Student: The target is a PqqD family protein from Lentisphaerota, and the site spans its loops and strands, plus a few helix residues. The binder is an antibody Fv.

Target sequence: MKLNPFVMMREEFDGTGIVFDPDRNKAISLNSTGVAVWKVLASGGTEADAIHAILAEFSDVTEAQAKQDVAKFFGVLREKGLLTDE

Starting design: VH: QVQLVQSGAEVKKPGSSVKVSCKASGGTSSFTSDHWVRQAPGQGLEYLGYIDTNSDVKNYNEKFKGRVTITADKSTSTAYMELSSLRSEDTAVYYCARVEQEYGSTSKMYWGQGTMVTVSS VL: DVVMTQSPLSLPVTLGQPASISCRSSQSVVNSEGDSYLYWFQQRPGQSPRRLIYKVSTRDSGVPDRFSGSGSGTDFTLKISRVEAEDVGVYYCMQSFEFPVTFGQGTKLEIK

A model of the two together, with the target as the first chain:
């Protein structure tokens, strides 16, 4: 799965983020877990890498919950046209 | 409005490294990313990778097998591309390109003047 | 990687006549919402590339209306309605649908 390299993300001081597609002038808000997942994917990481990053960064999250959260996040990205299946 | 000025031409030996700078001047702000593209003499354009300066996200074209490093210094508005273990086929003009975005506007794309890197024995 | 294939690679044109350049991608560059990430760039002799068209058909600021883009899916076309001397250069299609960004081989437009 691969992201559009022109899509940018701005992290806010509270750990949330805004993902912005400059060619569509479209923005999506991210919570702190979403920011962590975005950084992994945009750097060329895998779904497994994203699950690992959530488990390393958030001490109160189980592996099962991390997998579910990552899958939901990918679903949102695909629905918004930001993520490809290739 | 925005001008990208790259460092000067370089002549390098095989096996060495080169670091090209790209300094932005003018009204830079908000959402920015810096992209690097090269063009071997008489050839087409080839993408190296980028840095999103807002999130510190970087990604590199795997073709270069970890030889490329892209960084930015926000305090000087300067991006850098370093290519190591140089080979003769790395002889090319290296361009930086900046994508700038403000919410509610269309994107702007700016290109540096290019930096010739010649790799020869 | 998405392979971008242009034709022709060399395009001699009589001044004032139309020109047409094809670009084909090895896979769809259209997202789930129907947006296409297909771009056209112009590189005049001795100059840096310049973005002409983004999202298949939207001209960038300052680009003359004699330039137009069209296409869908994997097949795209850049047209110049009447070629002028300043149009000499190399034209590239490009996709940003997925990393890494990839370019076509380029089409060299010359006045014959």
């Amino acid at each position: 799965m691969k992201l559009n390299p022109f899509v940018m993300m701005r992290e806010e001081f509270d750990g949330t983020g805004i993902v912005f597609d400059p060619d569509r002038n479209k923005a999506i808000s991210l919570n702190s877990t979403g920011v962590a997942v975005w950084k992994v994917l945009a750097s060329g990481g895998t779904e497994a890498d994203a699950i690992h990053a959530i488990l390393a960064e958030f001490s109160d999250v189980t592996e099962a919950q991390a997998k579910q959260d990552v899958a939901k996040f990918f679903g949102v990205l695909r629905e918004k046209g930001l993520l490809t299946d290739e | 409005q925005v001008q990208l000025v790259q460092s000067g031409a370089e002549v390098k030996k095989p096996g060495s490294s080169v670091k090209v700078s790209c300094k932005a001047s003018g009204g830079t702000s908000s959402f920015t990313s810096d992209h690097w593209v090269r063009q071997a003499p008489g050839q087409g354009l080839e993408y190296l990778g980028y840095i999103d300066t807002n999130s510190d996200v970087k990604n590199y074209n795997e073709k270069f097998k970890g030889r490329v490093t892209i960084t930015a210094d926000k305090s000087t508005s300067t991006a850098y591309m370093e290519l190591s273990s140089l080979r003769s086929e790395d002889t090319a003009v290296y361009y930086c390109a900046r994508v700038e975005q403000e919410y509610g506007s269309t994107s702007k794309m700016y290109w540096g003047q290019g930096t010739m890197v010649t790799v020869s024995s | 990687d998405v392979v971008m294939t242009q034709s022709p690679l060399s395009l001699p044109v009589t001044l004032g006549q139309p020109a047409s350049i094809s670009c084909r991608s090895s896979q769809s560059v259209v997202n789930s919402e129907g947006d296409s990430y297909l771009y056209w760039f112009q590189q005049r002799p001795g100059q840096s590339p310049r973005r002409l068209i983004y999202k298949v058909s939207t001209r960038d600021s300052g680009v003359p209306d004699r330039f137009s883009g069209s296409g869908s899916g994997t097949d795209f076309t850049l047209k110049i309605s009447r070629v002028e001397a300043e149009d000499v250069g190399v034209y590239y299609c490009m996709q940003s649908f997925e990393f890494p960004v990839t370019f076509g081989q380029g089409t060299k437009l010359e006045i014959k």

How do they meet?

Tutor: All structures and outcomes here are computed, not measured. Binder residues carry HC or LC, for heavy or light chain, and are numbered sequentially along each. The HC covers target M8 and F20, the LC meets target D23 and R24, and both surround target F6.

Student: What do the mutations HC V57→Q, LC Y39→H and LC F99→L do?

Tutor: The variant ranks lower than the start, our baseline, and has no reliable pose. In the baseline, HC V57 rests against target K39 and A42, LC Y39 touches target F6 and hydrogen-bonds to target D23, and LC F99 meets target P5. Disturbing any of these could matter.

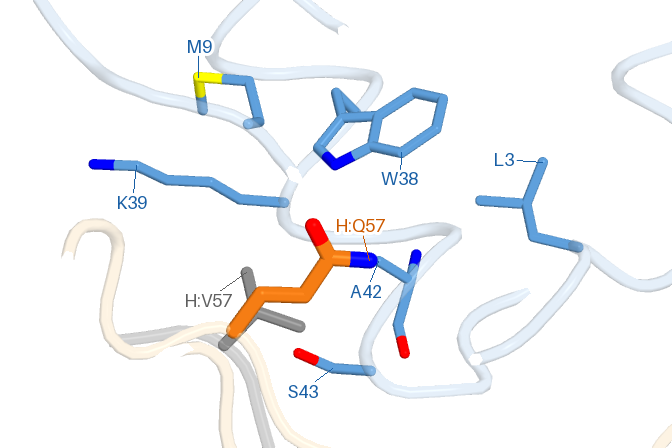
HC V57→Q near target K39 and A42, with the old side chain gray, the new one orange and target residues blue. In every panel, a dashed line is a polar contact in that particular model; the text goes by what most predictions agree on, which may be fewer bonds.

Student: And HC F31→W, HC T32→I and LC Y54→K?

Tutor: The predicted effect is negative, and the binder's placement is uncertain. HC F31 normally lies across target M8, R10, I18 and F20, where tryptophan may be too bulky. The other two original residues only graze the target.

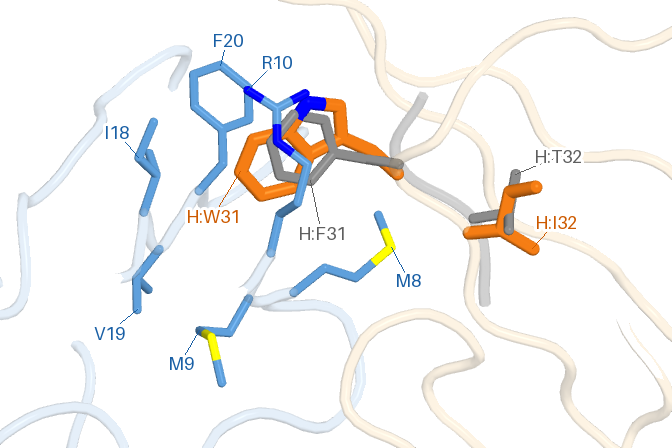
HC F31→W and HC T32→I beside target M8, R10, I18 and F20.

Student: What about HC Y50→S with LC F99→W?

Tutor: This step ranks lower, with no dependable structure. Both original rings contact target P5, and HC Y50 hydrogen-bonds to the backbone of target A42. Serine is probably too short to do both jobs.

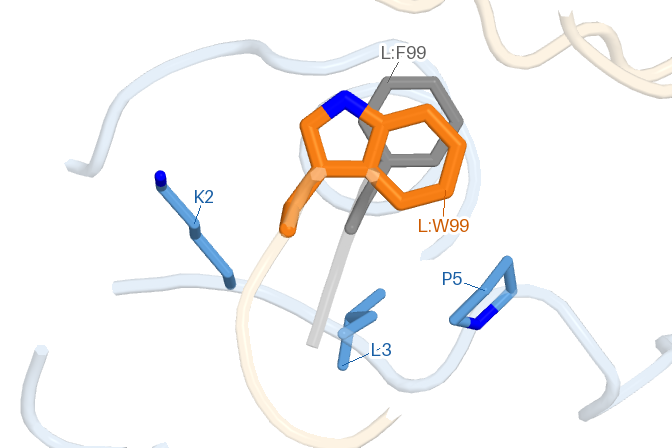
LC F99→W overlaid on the baseline pose, near target K2, L3 and P5.

Student: How do HC D52→A, LC Y54→T and LC F99→Y fare?

Tutor: They rank lower, and their contacts cannot be trusted. HC D52 sits against target M8 and hydrogen-bonds to the backbone of target M9. Alanine's methyl group cannot make that bond, which may contribute.

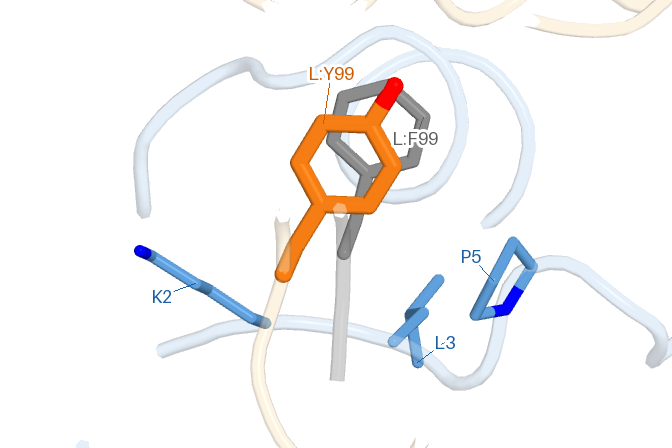
LC F99→Y overlaid on the baseline pose, beside target K2, L3 and P5.

Student: What comes of HC S30→A and HC M109→F?

Tutor: The design ranks far higher and becomes the baseline. HC M109, in CDR-H3, has no steady target contact, whereas phenylalanine reaches target F6. HC position 30 only brushes target R10 either way. Elsewhere, the LC F97 backbone gains a hydrogen bond to target N4, while some packing on target P5 and P22 goes. Ring against ring is a plausible explanation, though neither mutation is tested alone.

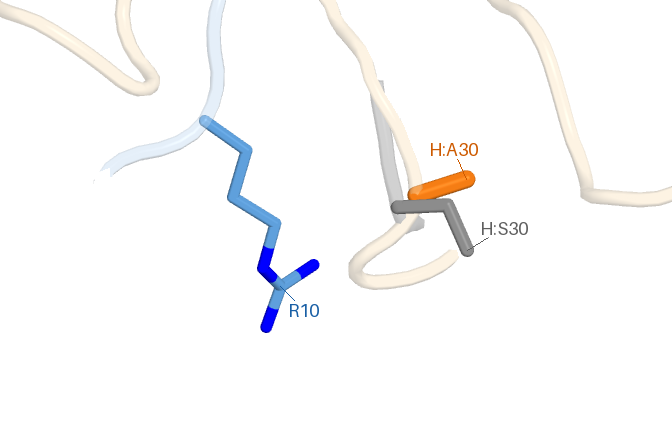
HC S30→A next to target R10.

Student: What about HC V57→F, HC N59→Q and LC N31→Q?

Tutor: Their predicted effect is negative. HC F57 trades target K39 for target L3, and HC Q59 gives up the packing on target S43. LC Q31 still bonds to target G81, but hydrogen bonds to the backbones of target A42 and R78 disappear. The larger side chains may displace their neighbours.

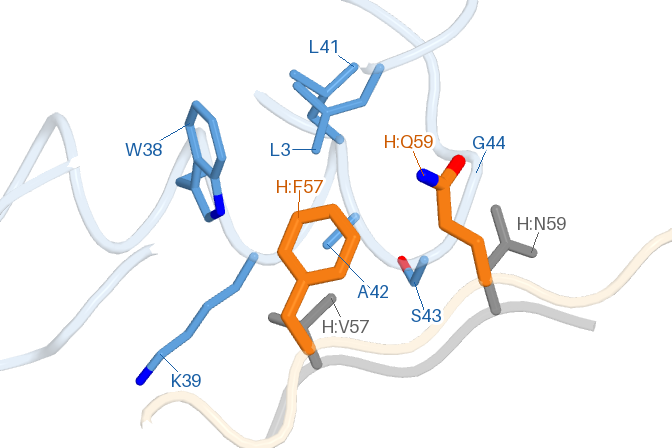
HC V57→F and HC N59→Q among target L3, K39, A42 and S43.

Student: And HC S29→D, HC N54→Q and HC Y103→R?

Tutor: The rank is essentially unchanged, so the baseline stays. The HC D29 backbone gains a hydrogen bond to target R10, but HC position 54 loosens against that same arginine, and HC position 103 still only skims the surface. Gains and losses may cancel.

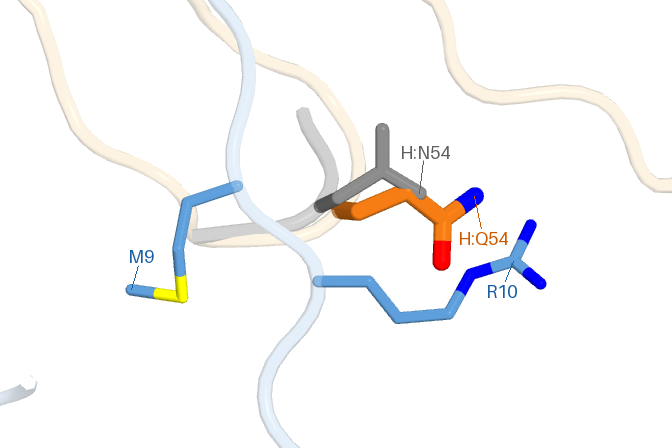
HC N54→Q beside target M9 and R10.

Student: How does HC S55→T with LC D35→E do?

Tutor: It ranks lower. HC T55 still touches target M9, but LC E35 lies against target R24 without aspartate's salt bridge. The charge is the same, so the extra length may misplace the carboxylate. HC N54 also loses its packing on target R10.

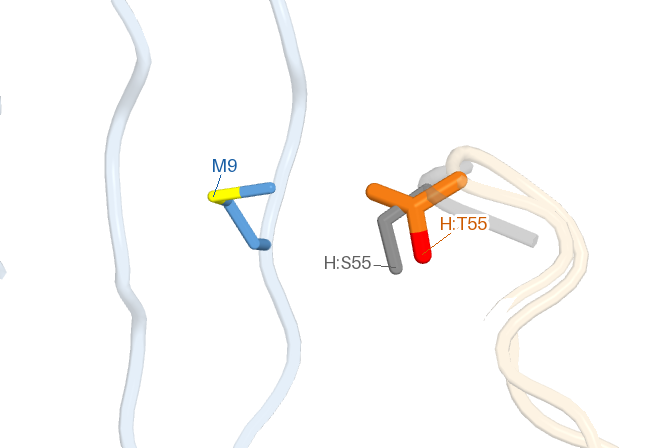
HC S55→T next to target M9.

Student: What follows from HC Y103→V, LC D35→S and LC F99→L?

Tutor: The predicted effect is negative. Neutral LC S35 cannot form the salt bridge with target R24, again suggesting that this pair matters. LC L99 keeps a backbone hydrogen bond to target K2, HC V103 makes no lasting contact, and LC V101 comes away from target F6.

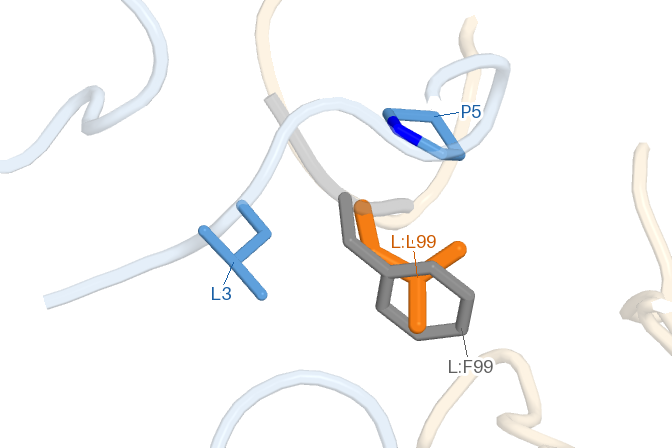
LC F99→L near target L3 and P5.

Student: And HC T32→L, HC N54→G and HC S105→G?

Tutor: This step ranks higher, and all three carry forward. HC G54 exchanges packing on target R10 for a backbone-to-backbone hydrogen bond with target E11, while HC S55 gains bonds to the backbone of target M9. Glycine's flexibility may let CDR-H2 pair with that strand. HC L32 and HC G105 only graze target M8 and N25 respectively, but could also contribute.

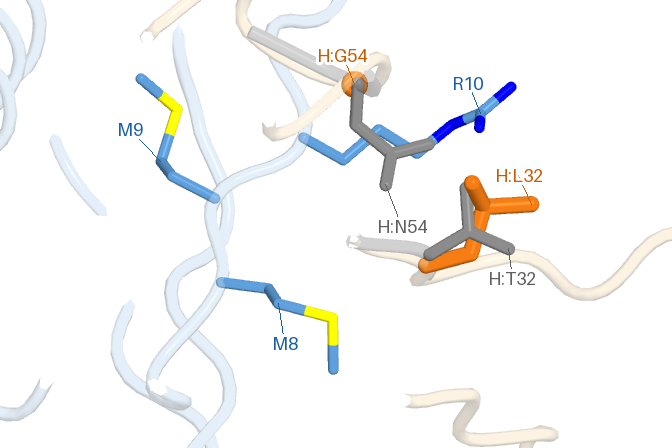
HC N54→G and HC T32→L alongside target M8, M9 and R10.

Student: What do HC T53→P, HC T106→I and LC E98→Q do?

Tutor: Together they rank lower. LC Q98 touches target K2 and E86 but lacks glutamate's salt bridge to that lysine, and hydrogen bonds to target N4 vanish elsewhere. Neither HC position contacts the target steadily, before or after, though proline might constrain CDR-H2.

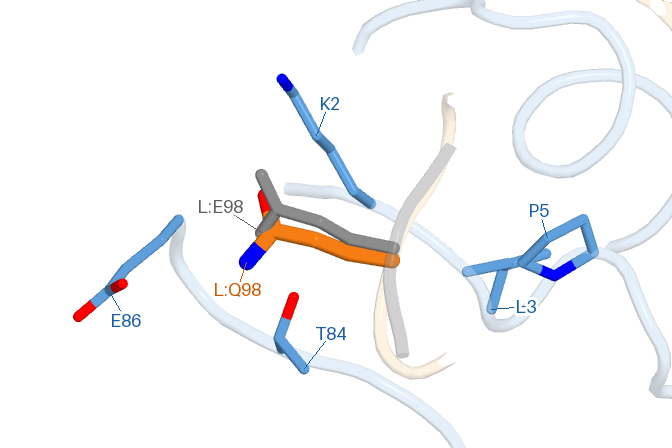
LC E98→Q near target K2, T84 and E86.

Student: How about HC S33→L and LC S32→H?

Tutor: The predicted effect is strongly negative, with no credible pose. HC S33 fits against target M8, and LC S32 hydrogen-bonds to the backbone of target R78. One or both spots may lack room for a larger residue.

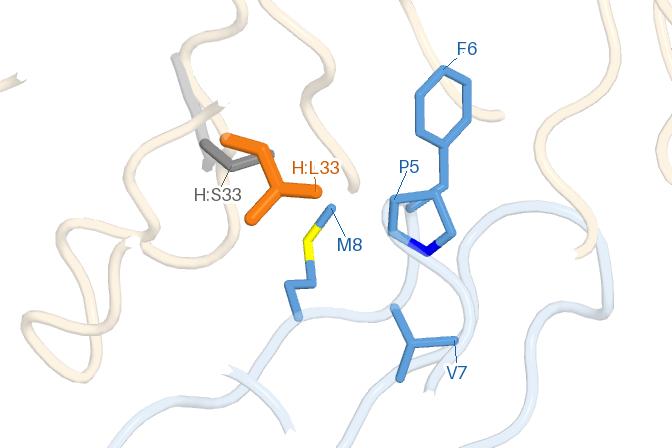
HC S33→L beside target F6 and M8.

Student: And HC G105→S with LC F99→E?

Tutor: That design ranks far lower. Both positions keep their contacts, which therefore don't explain the drop. A charge against nonpolar target P5 may be costly, and elsewhere a hydrogen bond to target M9, another to target N4 and packing on target S43 are lost.

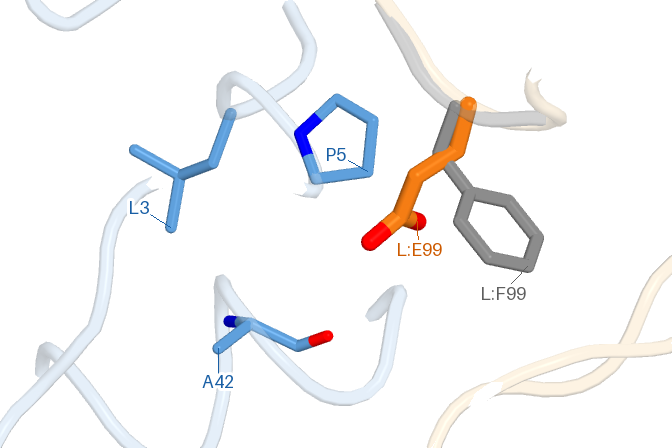
LC F99→E near target L3, P5 and A42.

Student: What happens with HC H35→Y and LC F97→M?

Tutor: The variant ranks far lower and cannot be placed reliably. In the baseline, HC H35 sits against target F6, where tyrosine may overcrowd the pocket. Methionine may also replace the LC F97 ring poorly against target T84.

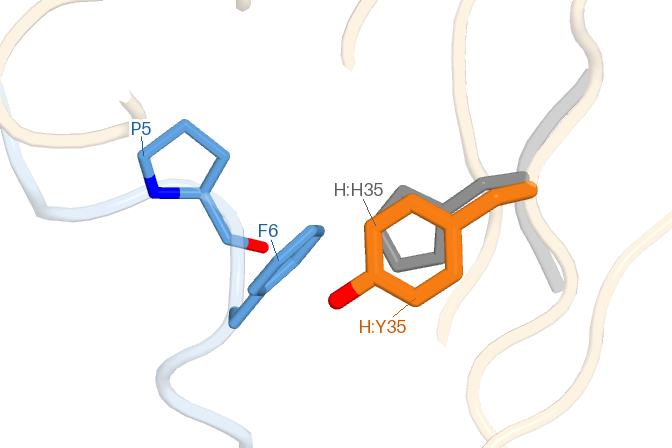
HC H35→Y overlaid on the baseline pose, by target P5 and F6.

Student: What about HC E100→Q, HC Y103→F and LC E98→Q?

Tutor: The predicted effect is positive, giving a new baseline. Neither HC position holds a steady contact, before or after. LC Q98 stays against target K2 without the salt bridge. The LC F99 backbone now pairs with target L3, HC Y50 regains target P5, and LC S96 takes over hydrogen bonding to target N4. Since LC E98→Q also appears in a lower-ranking step, the accompanying mutations seem to matter.

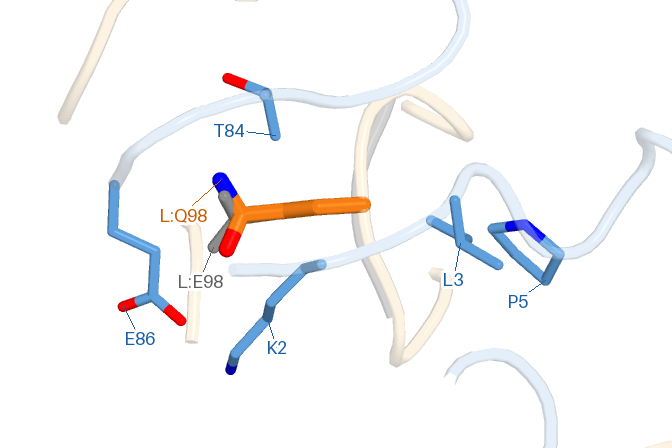
LC E98→Q among target K2, L3 and P5.

Student: Which design is best overall?

Tutor: This baseline, which ranks far higher than the start and has a confidently predicted interface. It carries HC S30→A, T32→L, N54→G, E100→Q, Y103→F, S105→G and M109→F, plus LC E98→Q.

Its sequence: VH: QVQLVQSGAEVKKPGSSVKVSCKASGGTSAFLSDHWVRQAPGQGLEYLGYIDTGSDVKNYNEKFKGRVTITADKSTSTAYMELSSLRSEDTAVYYCARVQQEFGGTSKFYWGQGTMVTVSS VL: DVVMTQSPLSLPVTLGQPASISCRSSQSVVNSEGDSYLYWFQQRPGQSPRRLIYKVSTRDSGVPDRFSGSGSGTDFTLKISRVEAEDVGVYYCMQSFQFPVTFGQGTKLEIK

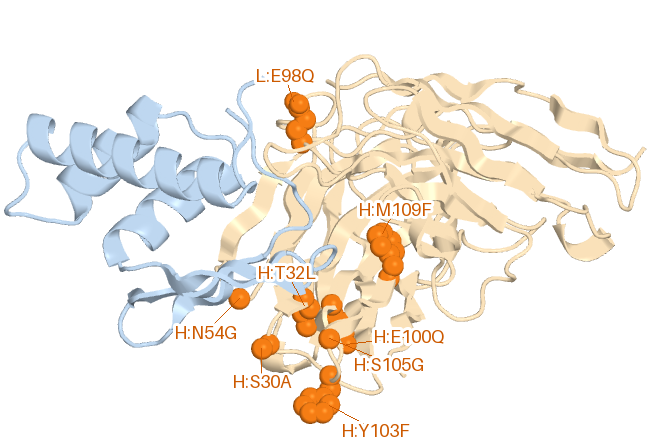
The final complex, with the target pale blue, the binder pale orange and side chains that differ from the start as orange spheres.

Student: So what does this target want from a binder?

Tutor: The predictions favor a snug, largely hydrophobic pocket for target F6, including HC H35, HC F109 and LC Y39, with rings at HC F31 for the patch around target M8 and at HC Y50 and LC F99 for target P5. Along the target strand from M8 to E11, they favor compact residues: HC S33 for packing, and HC D52, HC G54 and HC S55 for hydrogen bonds to its backbone. Target R24 is matched by acidic LC E33 and LC D35, and target D21 and D23 by hydrogen bonds from LC Y37 and LC Y39.

They disfavor designs that enlarge HC S33, HC H35 or LC S32, break the LC D35 salt bridge, or replace LC F99. Because the mutations always come in groups, each of these preferences remains an inference.